# An antibody interface with methyl-coenzyme M reductase I operon protein D

The target was protein D of the methyl-coenzyme M reductase I operon from the methanogen Methanothermobacter thermautotrophicus. Its site combined strands, adjoining loops and a stretch of helix, mixing aromatic and charged side chains. The binder was an antibody Fv of 223 residues. All structures, and all judgments of whether a swap raised, lowered or preserved binding, were computed rather than measured.

Target sequence: MDVQIFPHRLLGADTTEKLLNRLEDISGVKRMVIHGQRLPPEDHPDRRIISVKGHEFELQVKTGRVLLEIEDEDTIADIKRVCEDLLPFGYDVTPGKYIRTQKTVTDEIKYGEDLDKVPEELIGLTDQNARLSERATIIKRKKEH

Starting antibody: VH: QVQLQESGPGLVKPSETLSLTCTVSGFSVSDHAWHWVRQAPGKGLEWLGVILGISYTPYNTPFTSRLTISVDTSKNQFSLKLSSVTAADTAVYYCARLDNQGEDHWGQGTLVTVSS VL: EIVLTQSPDFQSVTPKEKVTITCRASQSVSKYLHWYQQKPDQSPKLLIKHASELLSGIPSRFSGSGSGTDFTLTINSLEAEDAATYYCQQTNRLPYTFGQGTKLEIK

Predicted starting complex, target first:
């Protein structure tokens, strides 16, 4: 099942990094995707390298929401504890369908004959409320042993 | 310090689009969540939706097909458009900043009547 | 969506009495339950945030309690100026919802 974290303010790089690291520690969290307002391609203070459990990537958004694929409803309590600590200005955690695992009509229109070549991580990540100023970033889920 | 003021027509014909603007002073409209709430005469408060920065606009479920919330950063304003209105959309409309760390800020409200 | 049910809908009250208003959520909202006061022809005014945090400038006769699904607003020793409609609101998850309101009148 999926949940959306909606912070009541756009998150800068420091809060985003702390949040993603804490969420990665939750065993019930399988996949993380950040959506947010696209940062300018040059020298913005929040456009910097962040590290999530040793994996580095360039943060290209001010985070407006975090989409999580989770094992079950019991994981929501753990997510809320993290958000309570890091998002004092307020947040919402809302169950729903945010990360699709199957092709959609939108994906077929978008990719056409190339649909089978698109990485599975990109299929079904289309948010109908997304704007051109918004971007998704997929955080690879940790592997089970 | 933070002040919000609604503006727009008080009378809208059925099937037309209701359009309101909230002017924000004392605080930047960017990077924060801004809300619209309405109240039909003699009825309770109804949350309509929110915009976070300029990019994310979750709406209350009955309004997802009719409601648009937008921001104009150059004028420090955010706006509401509600299409295909009926008499049921007659209400006082409030703009608000609902901030859990600080005090709420609400506009004075503006009555919009939907009538032929 | 989370439904908030207030009780009572209406109450006529003598000054200086204790008033209790309840709000029940259809599912847990944790502490993210807030209380508003609205007087005729005015915008809502936040009294209490996070179930029990009294805002600056609000008289100490107002208090709130509860967590999860059951919440209470209490006015210890009602004053005439407290005649208003009171709403609970949850911000635990979208869409935000309000209770139907409790109207207090002075006898």
């Amino acid at each position: 099942m999926d949940v959306q974290i909606f912070p009541h303010r756009l998150l800068g790089a420091d809060t985003t990094e702390k949040l993603l690291n804490r969420l990665e520690d939750i065993s019930g969290v399988k996949r993380m995707v950040i959506h947010g307002q696209r940062l300018p391609p040059e020298d913005h203070p929040d456009r910097r390298i962040i590290s999530v459990k040793g994996h580095e990537f360039e943060l290209q958004v001010k985070t407006g929401r975090v989409l999580l694929e989770i094992e079950d409803e019991d994981t929501i309590a753990d997510i809320k504890r993290v958000c309570e600590d890091l998002l004092p200005f307020g947040y919402d955690v809302t169950p729903g369908k945010y990360i699709r695992t199957q092709k959609t009509v939108t994906d077929e229109i978008k990719y056409g004959e190339d649909l089978d070549k698109v990485p599975e991580e990109l299929i079904g990540l289309t948010d109908q409320n997304a704007r051109l100023s918004e971007r998704a970033t997929i955080i690879k889920r940790k592997k089970e042993h | 310090q933070v002040q919000l003021q609604e503006s727009g027509p008080g009378l809208v014909k059925p099937s037309e689009t209701l359009s309101l603007t909230c002017t924000v002073s004392g605080f930047s409209v960017s990077d924060h969540a801004w809300h619209w709430v309405r109240q039909a005469p003699g009825k309770g408060l109804e949350w309509l939706g929110v915009i976070l920065g300029i990019s994310y606009t979750p709406y209350n479920t009955p309004f997802t097909s009719r409601l648009t919330i937008s921001v104009d950063t150059s004028k420090n304003q955010f706006s509401l458009k509600l299409s295909s209105v009926t008499a049921a959309d007659t209400a006082v409309y409030y703009c608000a900043r609902l901030d859990n760390q600080g005090e709420d800020h609400w506009g004075q409200g503006t009555l919009v009547t939907v009538s032929s | 969506e989370i439904v908030l049910t207030q009780s009572p809908d209406f109450q006529s009250v003598t000054p200086k009495e204790k008033v209790t208003i309840t709000c029940r959520a259809s599912q847990s909202v944790s502490k993210y339950l807030h209380w508003y006061q609205q007087k005729p022809d005015q915008s809502p005014k936040l009294l209490i945030k996070h179930a029990s945090e009294l805002l600056s400038g609000i008289p100490s006769r107002f208090s709130g309690s509860g967590s999860g699904t059951d919440f209470t607003l209490t006015i210890n020793s009602l004053e005439a100026e407290d005649a208003a409609t009171y709403y609970c609101q949850q911000t635990n998850r979208l869409p935000y919802t309000f209770g139907q309101g409790t109207k207090l009148e002075i006898k």

Residues are numbered sequentially along each chain. Each trial began from the best design so far, called the baseline.

## The light-chain aromatic contact and the heavy-chain loops

In trial 1, light-chain L94F yielded a binder predicted to grip the target more firmly than the starting antibody. Both leucine and phenylalanine at this CDR-L3 position lay against target F6 and D92, so the larger ring probably filled the same space better. Although heavy-chain D31 lost a backbone hydrogen bond to target L10, the swap entered the baseline.

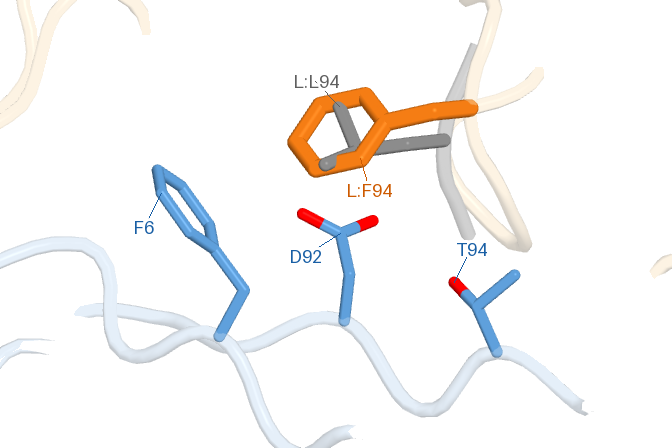
Light-chain L94F is shown near target F6, D92 and T94, with the old side chain gray, the new one orange and target residues blue. Each close-up shows one of several predicted models, with close polar atoms joined by dashes; some don't hold up in repeat predictions, and the text doesn't count them.

In trial 2, heavy-chain I54L and N100D greatly weakened predicted binding. In the baseline, I54 of CDR-H2 rested on target Q37 and made a backbone hydrogen bond to it, while N100 of CDR-H3 only grazed target H8 and the loop around F89. The variant could not be placed reliably, leaving no contacts to explain the loss or implicate either swap. Both were dropped.

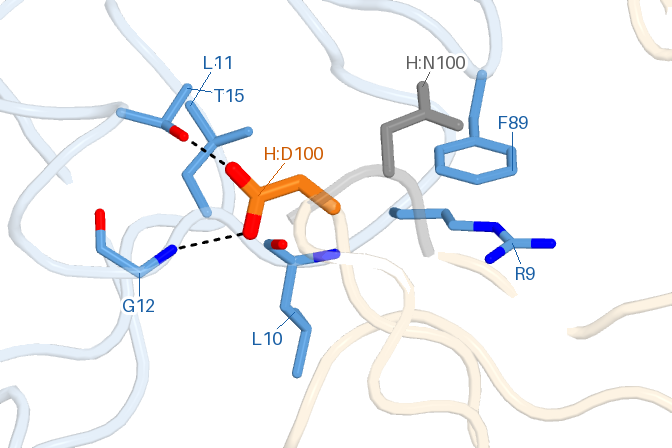
Heavy-chain N100D is shown near target R9, L10 and F89, with the old binder overlaid on the new pose.

In trial 3, the prediction was that heavy-chain D99H strengthened binding. This CDR-H3 aspartate had paired with target R9 in the starting antibody, but in the baseline it merely brushed target F89. Histidine made a backbone hydrogen bond to target H8, and backbone bonds also formed from heavy-chain Q101 to target F89 and from heavy-chain D31 to target L10. The swap, which may have helped the loops seat themselves, was kept.

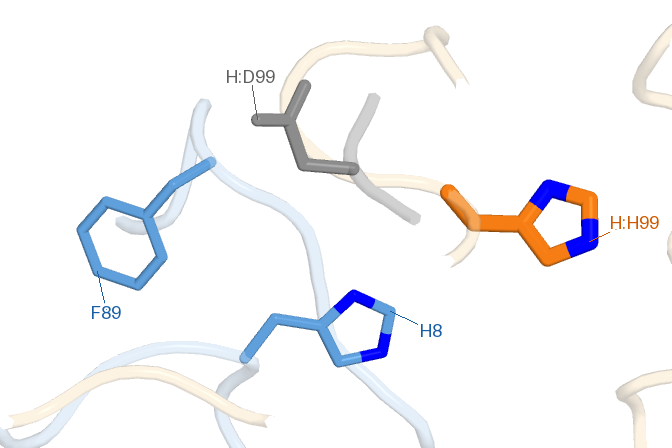
Heavy-chain D99H is shown with target H8 and F89.

Trial 4 combined heavy-chain H32T and N100F, and the computed consequence was much weaker binding. H32 of CDR-H1 had lain against target R9, whereas N100 had scarcely reached target H8 and F89. Removing one ring or crowding in another could have been responsible, but no dependable complex emerged to distinguish them. The baseline stood.

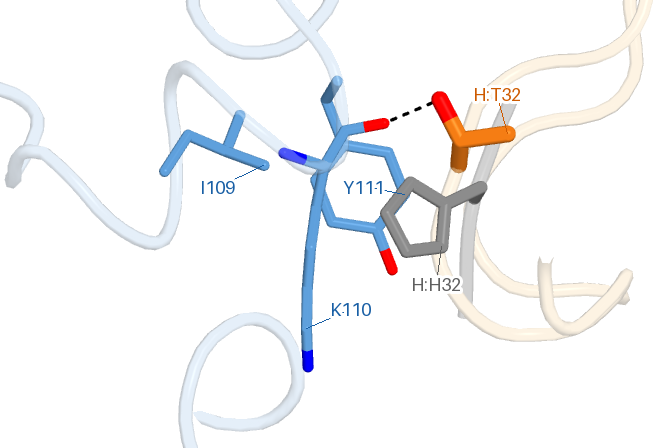
Heavy-chain H32T is shown with target I109, K110 and Y111, the old binder superimposed on the new pose.

In trial 5, heavy-chain H32Y and I54Y produced an antibody expected to hold the target slightly more firmly. The tyrosines retained their predecessors' partners, target R9 and Q37 respectively, although position 54 lost its backbone hydrogen bond to Q37. Broad rings suit the flat ends of arginine and glutamine, which might explain the small gain. Both swaps were carried forward, their separate contributions unknown.

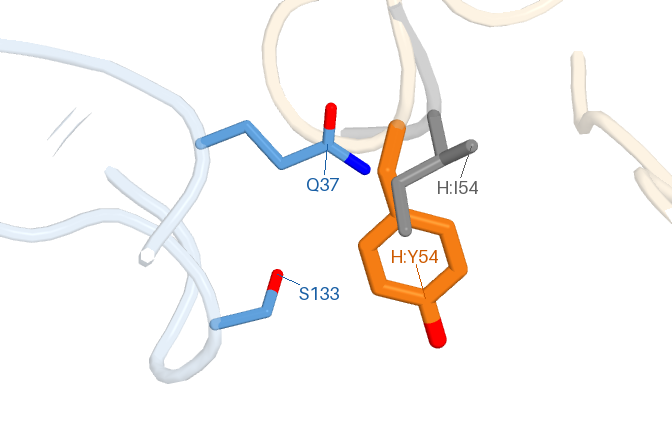
Heavy-chain I54Y is shown beside target Q37 and S133.

In trial 6, heavy-chain Y54L and H99D weakened modelled binding. Leucine stayed against target Q37 and recovered the backbone bond, while aspartate exchanged the bond to target H8 for a salt bridge with target R9. However, heavy-chain R97 now lay near the like charge of R9, and heavy-chain D31 lost its bond to target L10. The result agreed with the earlier preference for histidine at 99, though leucine may have contributed. Neither swap was retained.

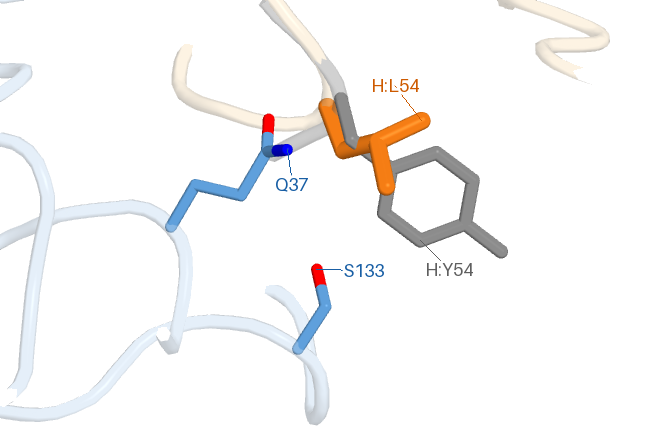
Heavy-chain Y54L is shown beside target Q37 and S133.

## CDR-L3 around target D92

In trial 7, light-chain T91H and F94T were predicted to weaken binding sharply. T91 had made only glancing contact with target D92, while F94 had covered target F6 and D92. The variant had no trustworthy placement. Loss of the aromatic surface was a plausible cause, but the added bulk of histidine could not be excluded, and the pair was discarded.

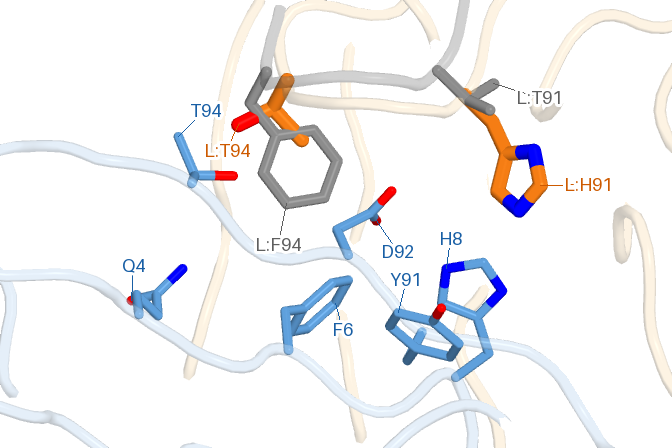
Light-chain F94T and T91H are shown with target F6, H8, Y91 and D92.

Trial 8 introduced light-chain F94N and Y96K, with greatly weakened binding as the predicted consequence. Both original rings had pressed on target D92, and Y96 had hydrogen-bonded to target H8 and D92. Lysine might seem a natural partner for aspartate, but neither new side chain offered a comparable flat surface. Without a reliable bound structure, that explanation remained tentative. The baseline was unchanged.

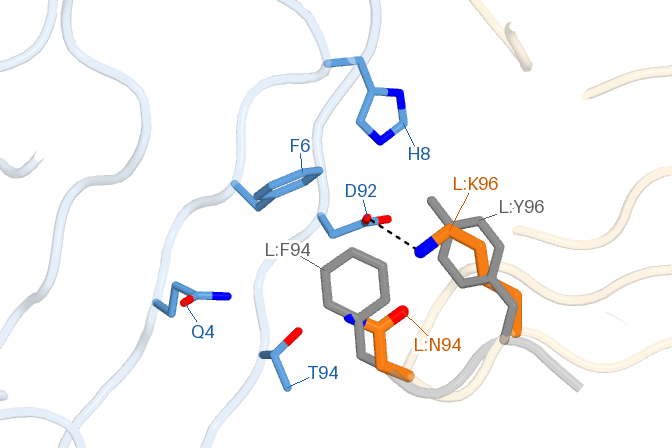
Light-chain F94N and Y96K are shown with target F6, H8 and D92.

## The CDR-H2 surface and the rim around target R9

In trial 9, heavy-chain L52V and Y59E gave a binder computed to grip less firmly than the baseline. L52 had nestled among target F6, P7, R9, L10 and G64; the shorter valine gained H8 but no longer reached P7 or G64. Position 59 went from skimming target R131 to touching target Y98 and D127, placing glutamate near an aspartate. Poorer filling and charge repulsion were both plausible costs, and both swaps were dropped.

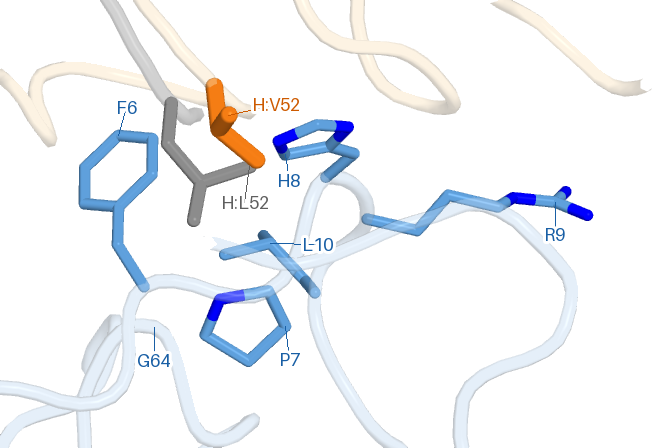
Heavy-chain L52V is shown among target F6, P7, H8, R9, L10 and G64.

In trial 10, heavy-chain Q101K severely weakened predicted binding. Glutamine had rested against target F89, with a hydrogen bond joining their backbones. Lysine may have brought an unwelcome positive charge to a loop near target R9, although the variant's position was too uncertain to show this. Glutamine stayed.

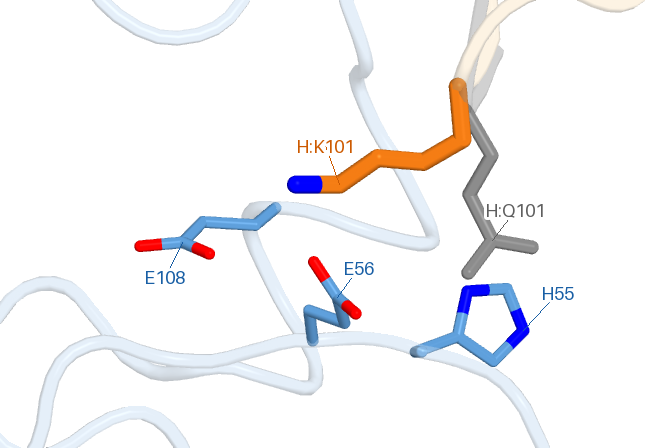
Heavy-chain Q101K is shown with target H55, E56 and E108, the old binder overlaid on the new pose.

In trial 11, the prediction was that heavy-chain Y54G left binding about unchanged. Glycine gave up the packing against target Q37 and made no persistent contact. Nearby, heavy-chain Y56 reached target D127 and heavy-chain T57 gained a backbone bond to target N129. Either these compensated or the ring had contributed little. The baseline retained tyrosine.

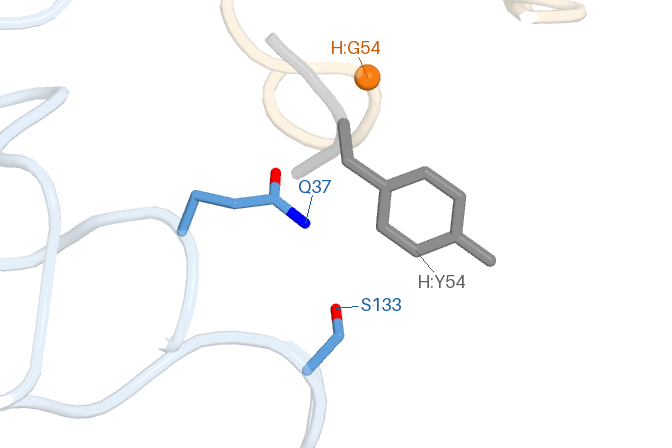
Heavy-chain Y54G is shown with target Q37 and S133.

Trial 12 paired heavy-chain S55I with N100D, and the modelled consequence was stronger binding. Serine's backbone bond to target R131 gave way to isoleucine packing against target G36, Q37, G64 and E134. Aspartate replaced the marginal contacts of N100 with a salt bridge to target R9, which also gained a hydrogen bond from heavy-chain Q101. Added nonpolar surface and charge pairing could each have helped, outweighing a lost salt bridge between heavy-chain D31 and target K62. Both swaps joined the baseline. Because N100D had also appeared in trial 2, any benefit from it was evidently not enough in every setting.

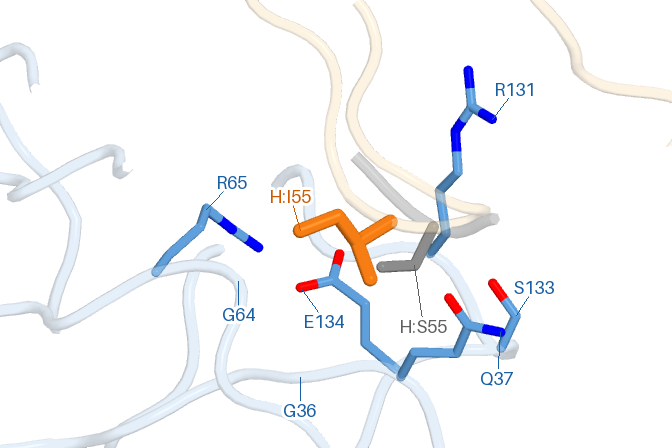
Heavy-chain S55I is shown with target G36, Q37, G64, R131 and E134.

In trial 13, heavy-chain Y56G yielded a binder expected to grip about as firmly as the baseline. Tyrosine had contacted target Q4, R65 and N129 and made a backbone bond to target E134. Glycine instead bonded through its backbone to target R65, while heavy-chain T57 gained backbone bonds to target R65 and N129. These apparently offset the missing ring, but the swap was not adopted.

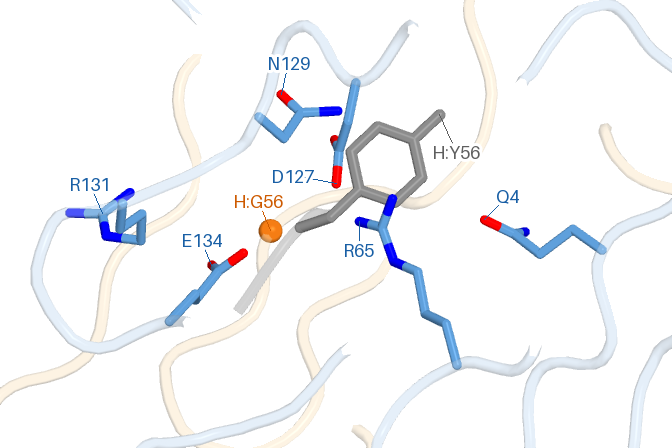
Heavy-chain Y56G is shown with target Q4, R65, N129 and E134.

In trial 14, heavy-chain Y32E and Y56T greatly reduced computed binding. They removed the rings lying against target R9 and against target Q4, R65 and N129, and no convincing complex formed. The tolerance for glycine at 56 cast suspicion on Y32E, despite its charge being complementary to R9. Branched threonine need not behave like glycine, however, so the cause remained open. Both tyrosines stayed.

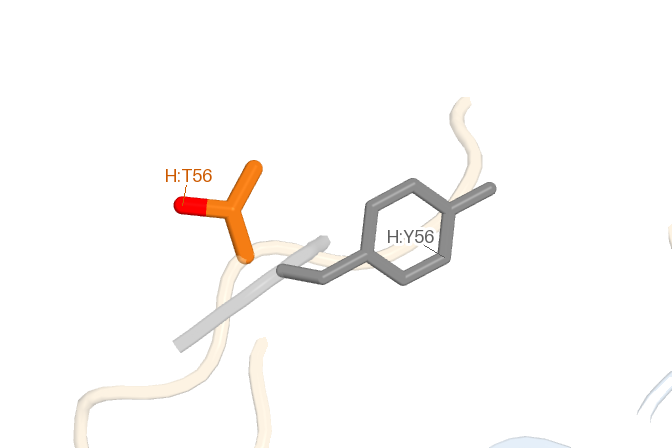
Heavy-chain Y56T is shown with the old binder laid onto the new pose and no target residue close enough to draw.

## The light-chain edge along target D92 to P95

In trial 15, light-chain R93K and Y96K were predicted to weaken binding greatly. Arginine had lain across target T94 and P95, whereas lysine reached only T94. At position 96, a salt bridge to target D92 replaced tyrosine's hydrogen bond and packing. The new charge pair seemingly could not make up for what the two swaps removed, and both were rejected.

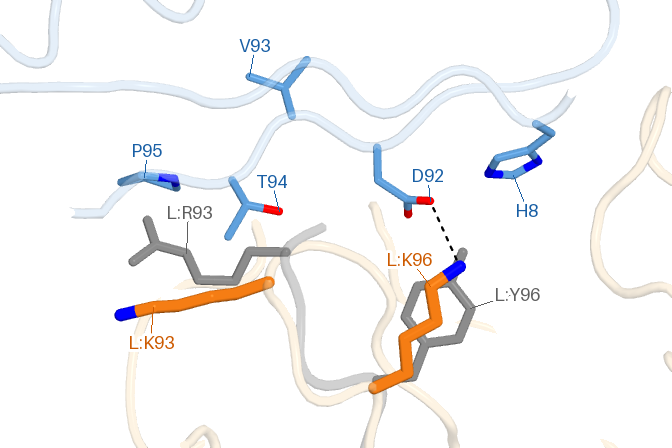
Light-chain R93K and Y96K are shown with target H8, D92, T94 and P95.

Trial 16 made light-chain R93K alone, and the predicted consequence was far weaker binding. Where arginine had rested on target T94 and P95, the lysine variant had no credible placement. Since the charge was conserved, arginine's reach or flat guanidinium group probably mattered. This swap could have accounted for trial 15, leaving the separate effect of Y96K unresolved. Arginine was retained.

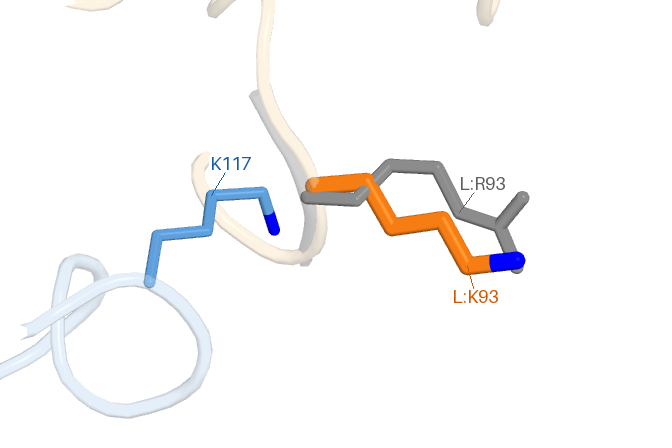
Light-chain R93K is shown with target K117, the old binder superimposed on the new pose.

## The assembled interface

The best design came from trial 12 and carried light-chain L94F with heavy-chain H32Y, I54Y, S55I, D99H and N100D. Its predicted binding was far better than that of the starting antibody, and its interface was modelled with moderate confidence.

Final antibody: VH: QVQLQESGPGLVKPSETLSLTCTVSGFSVSDYAWHWVRQAPGKGLEWLGVILGYIYTPYNTPFTSRLTISVDTSKNQFSLKLSSVTAADTAVYYCARLHDQGEDHWGQGTLVTVSS VL: EIVLTQSPDFQSVTPKEKVTITCRASQSVSKYLHWYQQKPDQSPKLLIKHASELLSGIPSRFSGSGSGTDFTLTINSLEAEDAATYYCQQTNRFPYTFGQGTKLEIK

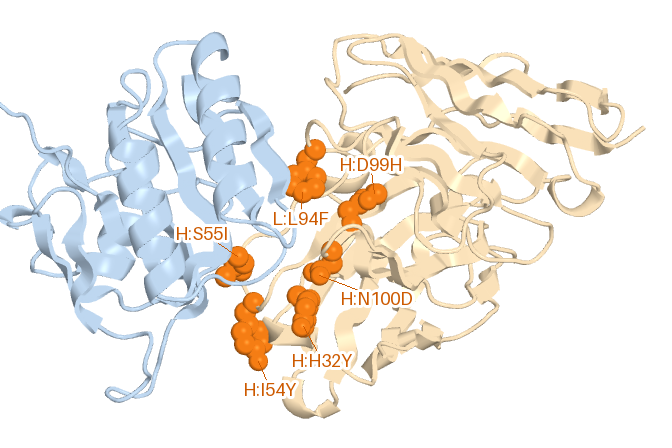
The whole final complex is shown with the target pale blue, the binder pale orange and side chains that differ from the start as orange spheres.

The predictions favored nonpolar cover for target F6, supplied by phenylalanine at light-chain 94 and, less certainly, leucine at heavy-chain 52. Around target H8, R9 and F89, they favored heavy-chain histidine at 99 and glutamine at 101, and along target T94 and P95, light-chain arginine at 93. Support for a ring at heavy-chain 32, isoleucine at heavy-chain 55, aspartate at heavy-chain 100 and tyrosine at light-chain 96 came only from paired swaps. Heavy-chain 54 and 56 each tolerated glycine.

The predictions argued against lysine at heavy-chain 101 or light-chain 93 and, more tentatively, against small polar residues at light-chain 94 or an acid near target D127. Overall, they favored keeping closely fitted surfaces and backbone hydrogen bonds over trading them for a salt bridge.